# Varying a minibinder against a Snodgrassella alvi peptidase-domain protein

The target was the Peptidase S24/S26A/S26B/S26C domain-containing protein from Snodgrassella alvi.

Target sequence: MVEVSEKWARNNIGNNLKSISIITASGDSMHPTFHNGDWLFVDQTINFYEGDGIYVFASAIGLKVKRLQRALNGDLWVVSDNKAYTIDVIPKSELDTIKICGKVVATLRLERI

Starting minibinder: SFEQARYDAFQAALRQAVERVFEEAKARNGGKLDVDERVQAEIRAALFQVQREHGMPPPPVPV

Here is the predicted structure of the unmutated complex.
């Protein structure tokens, strides 16, 4: 995961931000990778699994932001970076129960006062 | 819907604010973009200003 950085900015300024959705994170399940209230920059053109990374996806319970990893047997692991949380597994036969909406490509820490 | 249109306008304003910060940072540095602590702080300020002007951030997404 890349915080807002020179590399991300170079890659995105040249293509403008038209595909980026800017949202905020709610909850602590991705600590320490990002925190409650952080700004998340989401590339909506990546609406499919393109490899291990952090994605916004629609599920039966609504939109979620989690790390997704595809296991060798085809199952999809839904991973909270906070170790206090358990990993959910979506069997390969049930992958149609979720819809990837975008990939988190940058974060910006909420400024604390 | 009106709610969707308002959300879309808010998103466009957020993107435009970030783009302005990047272009201004690039212009003051000879056409090169350095995203240092100053630029990050400018992005935060710009995002907060858009949030204030529109009355609220986009709905938070549960993690």

All structures and binding outcomes described here were computed, with no experimental measurements behind them.

## Round 1

With Q11M/L14P, predicted association with the target was strongly disfavored relative to the starting design. Both original side chains had rested on target I22, and Q11 had hydrogen-bonded to its backbone. The variant had no reliable pose. Methionine cannot replace that bond and proline tends to break helices, so either could have been responsible.

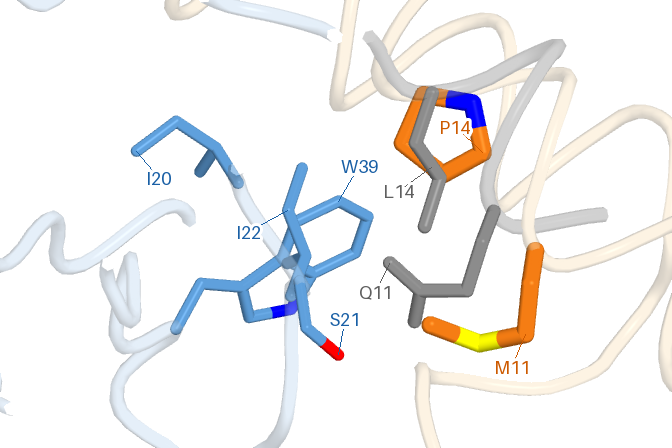
Q11M/L14P near target I22, with old side chains gray, new ones orange and target residues blue. Throughout, dashed lines are the polar contacts of just the one model drawn; the text follows the consensus of the predictions, so the two can differ.

## Round 2

The binder with F48Y/P58K was predicted to match the working design, still the starting sequence. Neither residue at 48 held a steady contact. P58 had lain against target I23 and W39, whereas K58 lay against T24 and W39 and hydrogen-bonded to the G37 backbone. This rearrangement brought no net gain and was not kept.

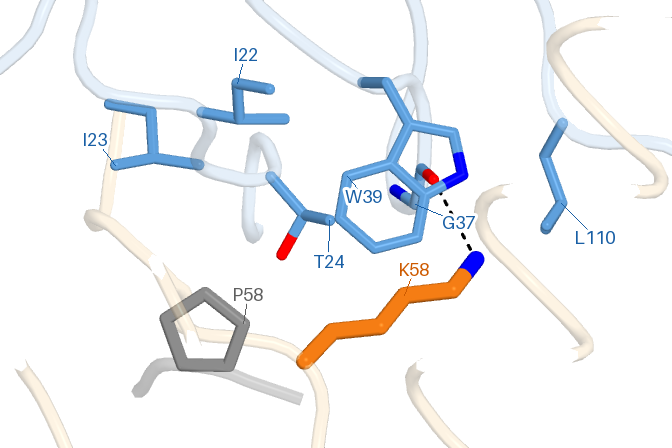
P58K beside target I23, T24, G37 and W39.

## Round 3

Versus the working design, Q51F was probably a much weaker binder. Q51 had only grazed target W39; F51 packed against it, as did binder F48. However, binder Q11 and L33 lost their packing on target I22 and I13. The bulky ring may have gained local contact at the expense of the overall fit.

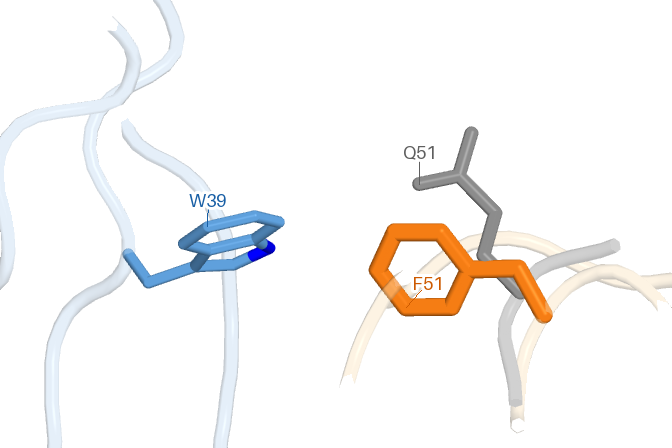
Q51F next to target W39.

## Round 4

For L47S, modelled association was far less favorable than for the working design, and no dependable pose emerged. L47, in the second helix, had packed against target W39. A small, polar serine presumably left that hydrophobic ring poorly covered.

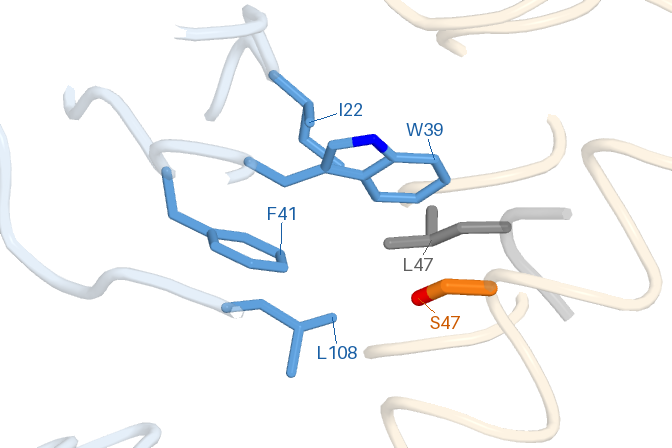
L47S with target I22, W39, F41 and L108.

## Round 5

The binder with R15F/L33F was predicted to underperform the working design badly and could not be placed with confidence. R15 had lain along target L17 and K18 and hydrogen-bonded to the I20 backbone, which a phenylalanine side chain cannot do. Loop residue L33 had touched target A9 and I13, where a ring might be crowded. The two effects could not be separated.

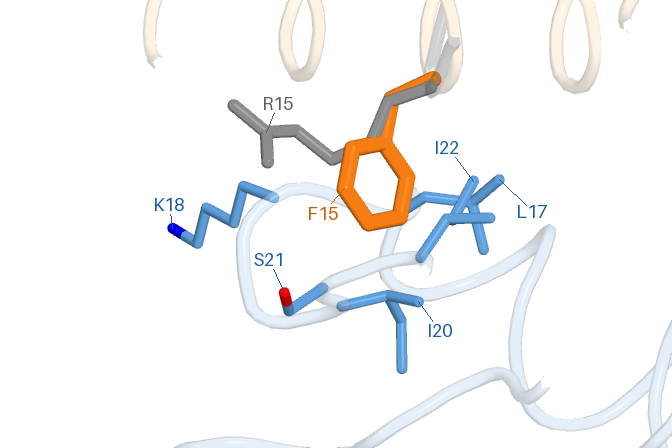
R15F near target L17, K18 and I20, with the variant laid onto the earlier design's pose.

## Round 6

Compared with the working design, R44M probably bound far more weakly. From the second helix, R44 had packed on target L108 and E111 and hydrogen-bonded to the R109 backbone. Methionine packed on W39 and L108 but lost the bond, suggesting that the arginine's polar tip mattered.

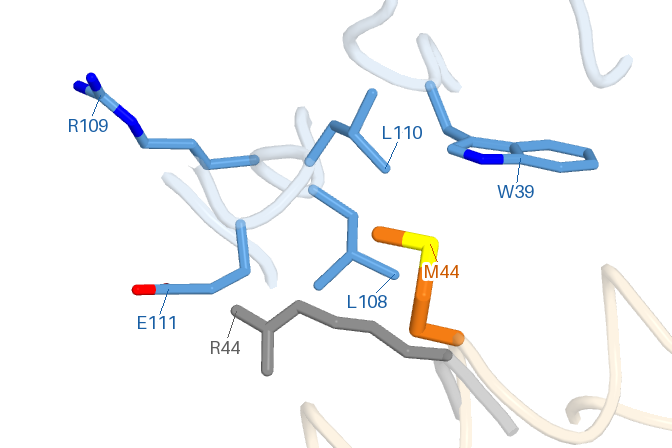
R44M among target W39, L108, R109 and E111.

## Round 7

With I43E, computed association was heavily disfavored relative to the working design. I43 had made a nonpolar contact with target L108, and the variant found no convincing pose. Burying a carboxylate against leucine was probably too costly.

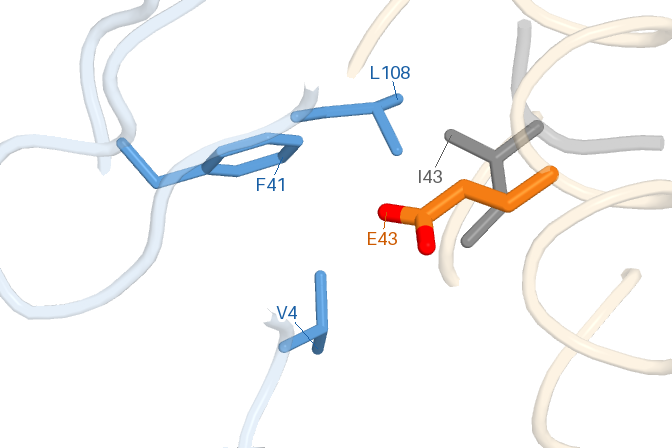
I43E with target V4, F41 and L108.

## Round 8

The binder with F22Y/V63A fell far short of the working design in the prediction. F22 had packed on target V4, W8, A9 and I13, while tyrosine retained only W8 and I13. At the binder's C-terminus, alanine kept the backbone hydrogen bonds and touched target M30 and F34, but lost valine's packing on A25, G27 and S29. Either loss could explain the decline.

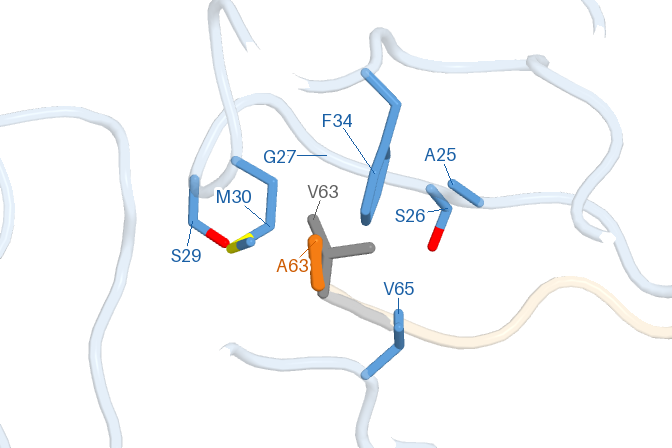
V63A among target A25, S26, G27, S29, M30 and F34.

## Round 9

Versus the working design, L33I was probably an equally good binder. Isoleucine touched target A9 and I13 just as leucine had, so this loop position appeared to tolerate a similarly sized aliphatic group. The change was not kept.

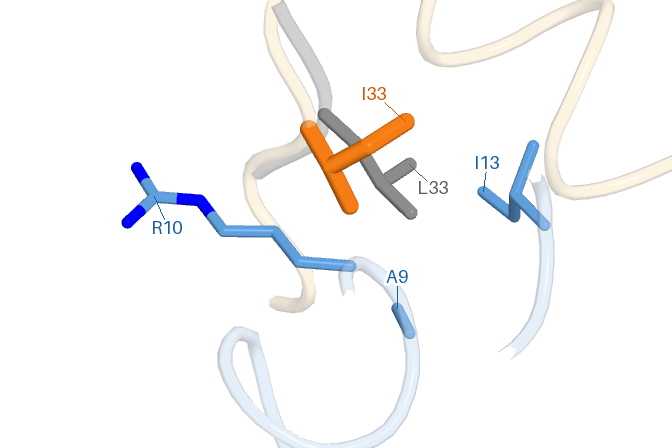
L33I beside target A9, R10 and I13.

## Round 10

For R44Y/P58V, predicted association was much poorer than for the working design. Y44 packed on target W39, L108 and L110 but lacked arginine's bond to the R109 backbone. V58 kept proline's contacts with target I23 and W39 and added T24. Given round 6, losing the arginine was the likelier cause.

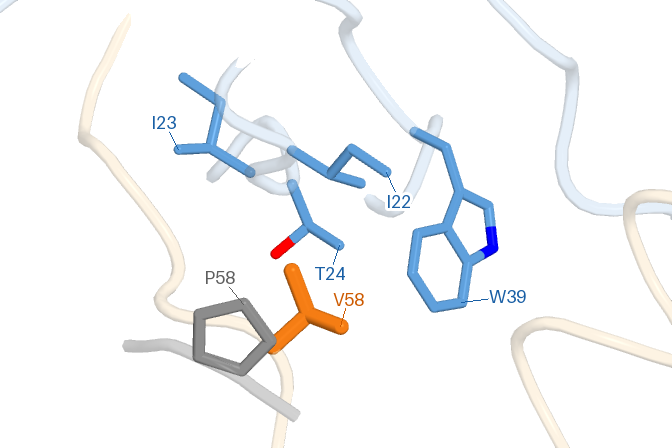
P58V with target I22, I23, T24 and W39.

## Round 11

The binder with Q40R/H54F was predicted to outbind the working design and replaced it. Q40, in the second helix, had packed on target L108. Arginine kept that contact, reached the acidic E3 and hydrogen-bonded to the V4 backbone. Position 54 had no steady contact before or after. The arginine offered the more visible explanation, though F54 could have helped indirectly.

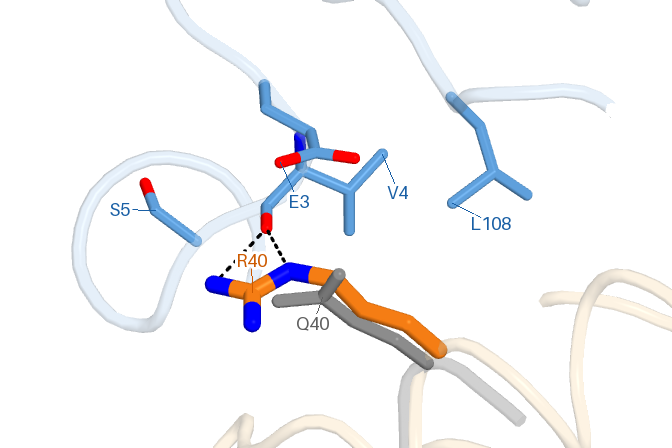
Q40R near target E3, V4 and L108.

## Round 12

Versus the new working design, D36N/R40Q was probably the weaker binder, and it was dropped. Glutamine at 40 retained target L108 but gave up E3 and the bond to V4, while loop position 36 made no steady contact either way. This supported a role for R40, although D36N prevented a clean test.

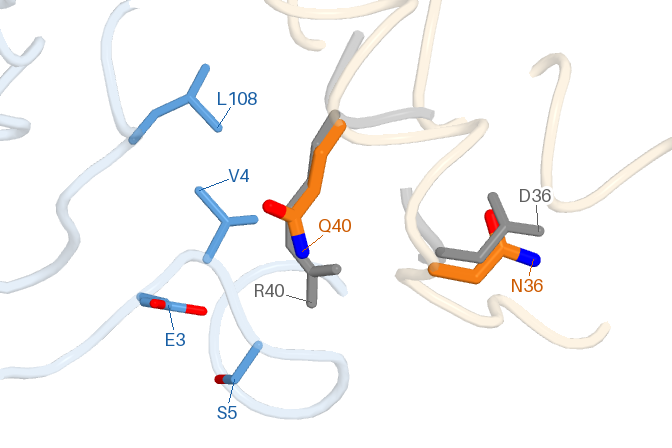
D36N/R40Q with target E3, V4, S5 and L108.

## Round 13

With E19R, modelled association was on par with the working design. E19, in the first helix, had touched target I13 and hydrogen-bonded to the G14 backbone; arginine lay against N16 instead. Tolerance of the reversal suggested that no particular charge was needed here. E19 stayed.

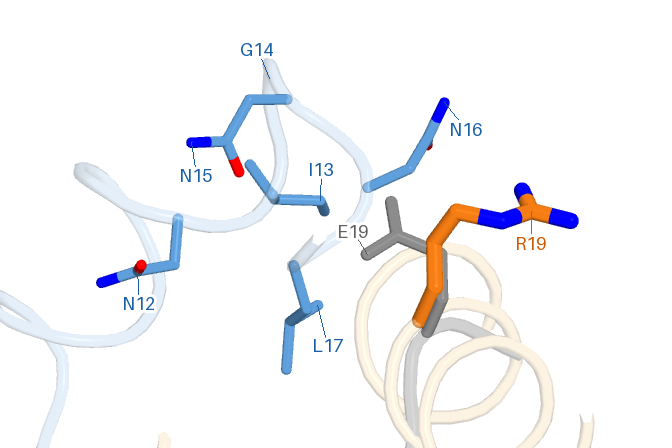
E19R beside target I13, G14 and N16.

## Round 14

The binder with D34H/V35K was predicted to underperform the working design. Histidine removed the like-charge approach of binder D34 to target E6, but V35 had packed on target V4, S5 and E6, and neither new residue held a steady contact. Losing the valine's packing may have outweighed any electrostatic relief.

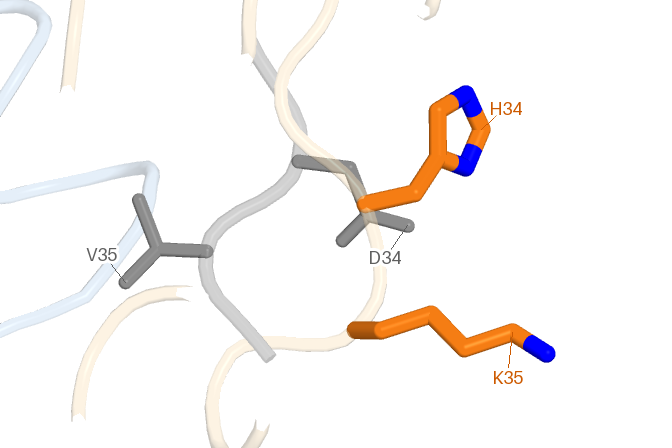
D34H/V35K, with the old binder laid onto the new pose and no target residue close enough to draw.

## Round 15

Against the working design, R15I/Q51F was probably a far weaker binder, with no trustworthy pose. Isoleucine could not reproduce the bond from R15 to the target I20 backbone, and phenylalanine replaced a glutamine that now rested on target W39. Since Q51F alone had fared badly in round 3, the cost of losing R15 remained uncertain.

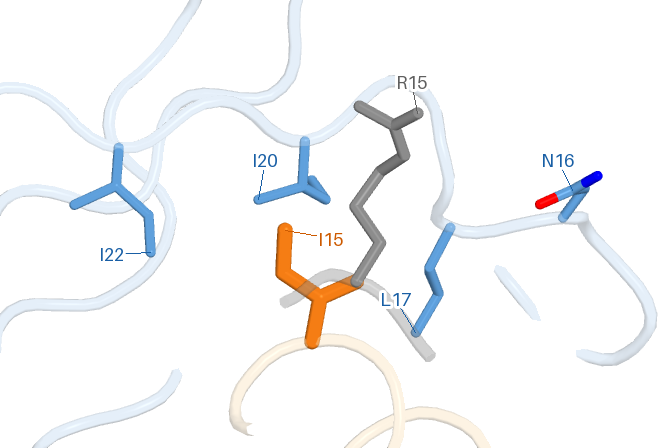
R15I near target N16, L17, I20 and I22.

## Round 16

With P58I, predicted association was favored over the working design, and the change was carried forward. In the working design's model, this loop proline had touched only target T24. Isoleucine spread across I22, I23, T24 and W39, and binder Q11 gained a hydrogen bond to target S21. A larger branched side chain plausibly filled this mostly hydrophobic surface better.

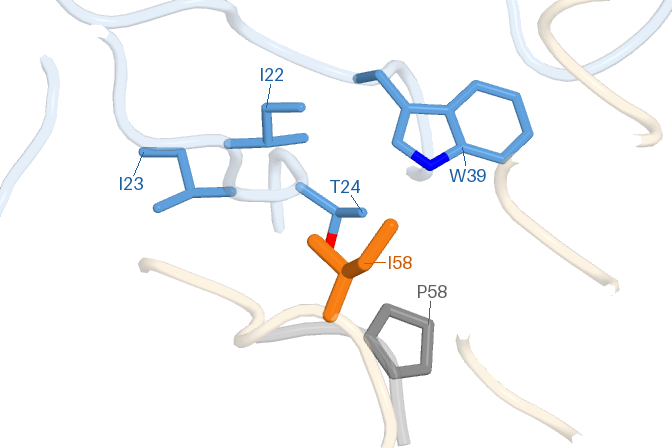
P58I against target I22, I23, T24 and W39.

## Round 17

The binder with R40I was predicted to trail the updated working design by a wide margin. R40 had packed on target L108, which isoleucine scarcely reached, and binder E19 and E37 lost their contacts with target G14 and R112. As both glutamine and arginine had reached L108, a long, flexible side chain seemed to suit this position.

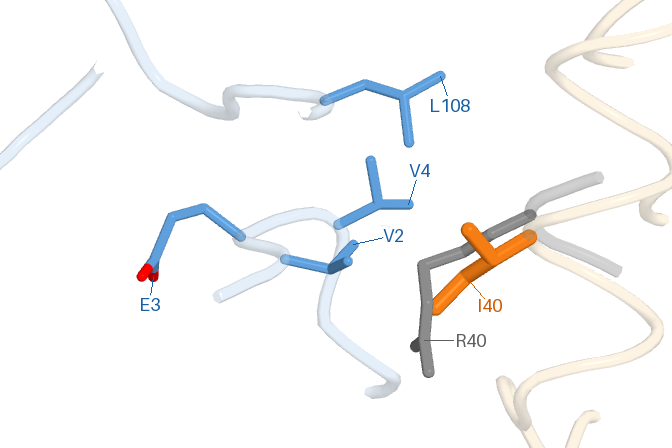
R40I with target V2, E3, V4 and L108.

## Round 18

Versus the working design, Q51M/P60E probably bound equally well. M51 merely brushed target W39, and its flexibility may have spared it the trouble seen with phenylalanine. In the binder's short strand, E60 packed on target T24 and S26, which proline had only skimmed. Binder R40 gained a salt bridge to target E3, but R44 lost a bond to the target L110 backbone. Neither change was kept.

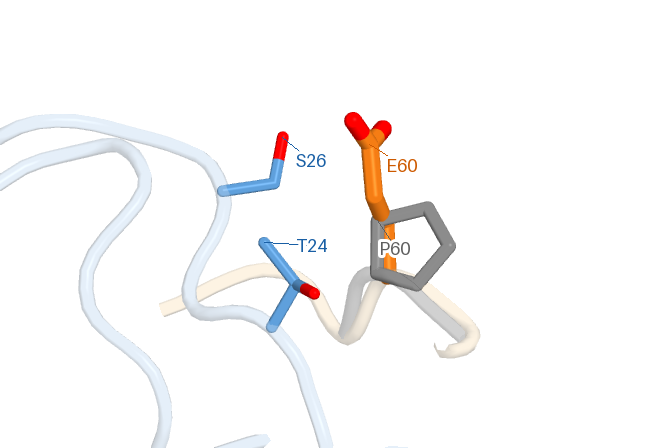
P60E beside target T24 and S26.

## Round 19

For R44E, computed association was strongly disfavored relative to the working design. R44 had packed on target W39 and L108 and hydrogen-bonded to the backbone of R109 and L110. Glutamate touched W39 and L110 but made neither bond. Like methionine and tyrosine, it probably could not stand in for arginine's long-reaching hydrogen-bond donors.

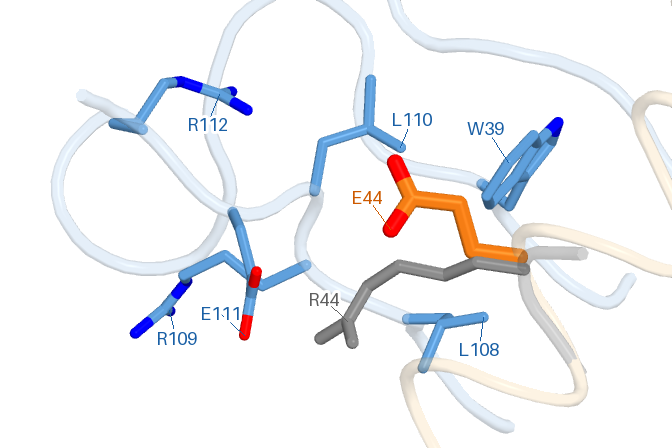
R44E among target W39, L108, R109, L110 and E111.

## The resulting design

The best design carried Q40R/H54F/P58I. It was predicted to bind far better than the starting sequence, with a confidently modelled interface.

Final sequence: SFEQARYDAFQAALRQAVERVFEEAKARNGGKLDVDERVRAEIRAALFQVQREFGMPIPPVPV

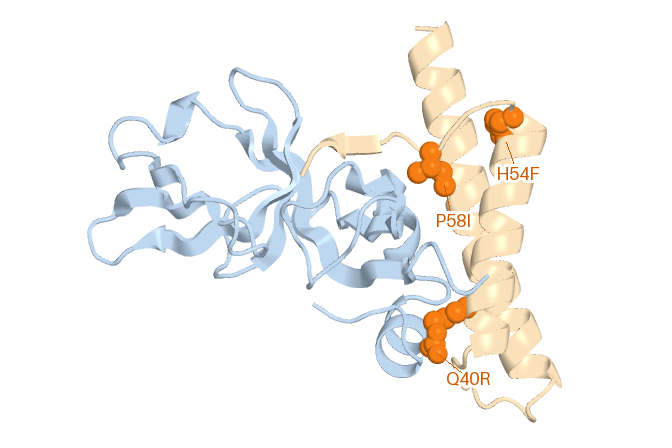
The whole final complex, with the target pale blue, the binder pale orange and side chains that differ from the start as orange spheres.

## What this target wants from a binder

The predictions favored hydrophobic cover of target W39, L108 and the I22–T24 stretch, supplied by binder L47, I43 and I58. They also favored arginine at 44, bonding to the target backbone at R109 and L110, and at 40, which lay on L108 and in some models reached E3.

Other binder contacts looked worth preserving, though they were changed only in pairs: Q11 and R15 as hydrogen-bond partners for target I20–I22, L14 on target I22, F22 and V35 against the target's N-terminal region, and V63 near target M30 and F34. Binder V61 and P62, never varied, paired with the target's strands through backbone hydrogen bonds.

Binder positions 19, 33 and 60 tolerated some variation. The models argued against serine at 47, glutamate at 43, isoleucine at 40, phenylalanine at 51 and every replacement tried at 44. Added packing was not always rewarded, so they favored new contacts that left the main anchors in place.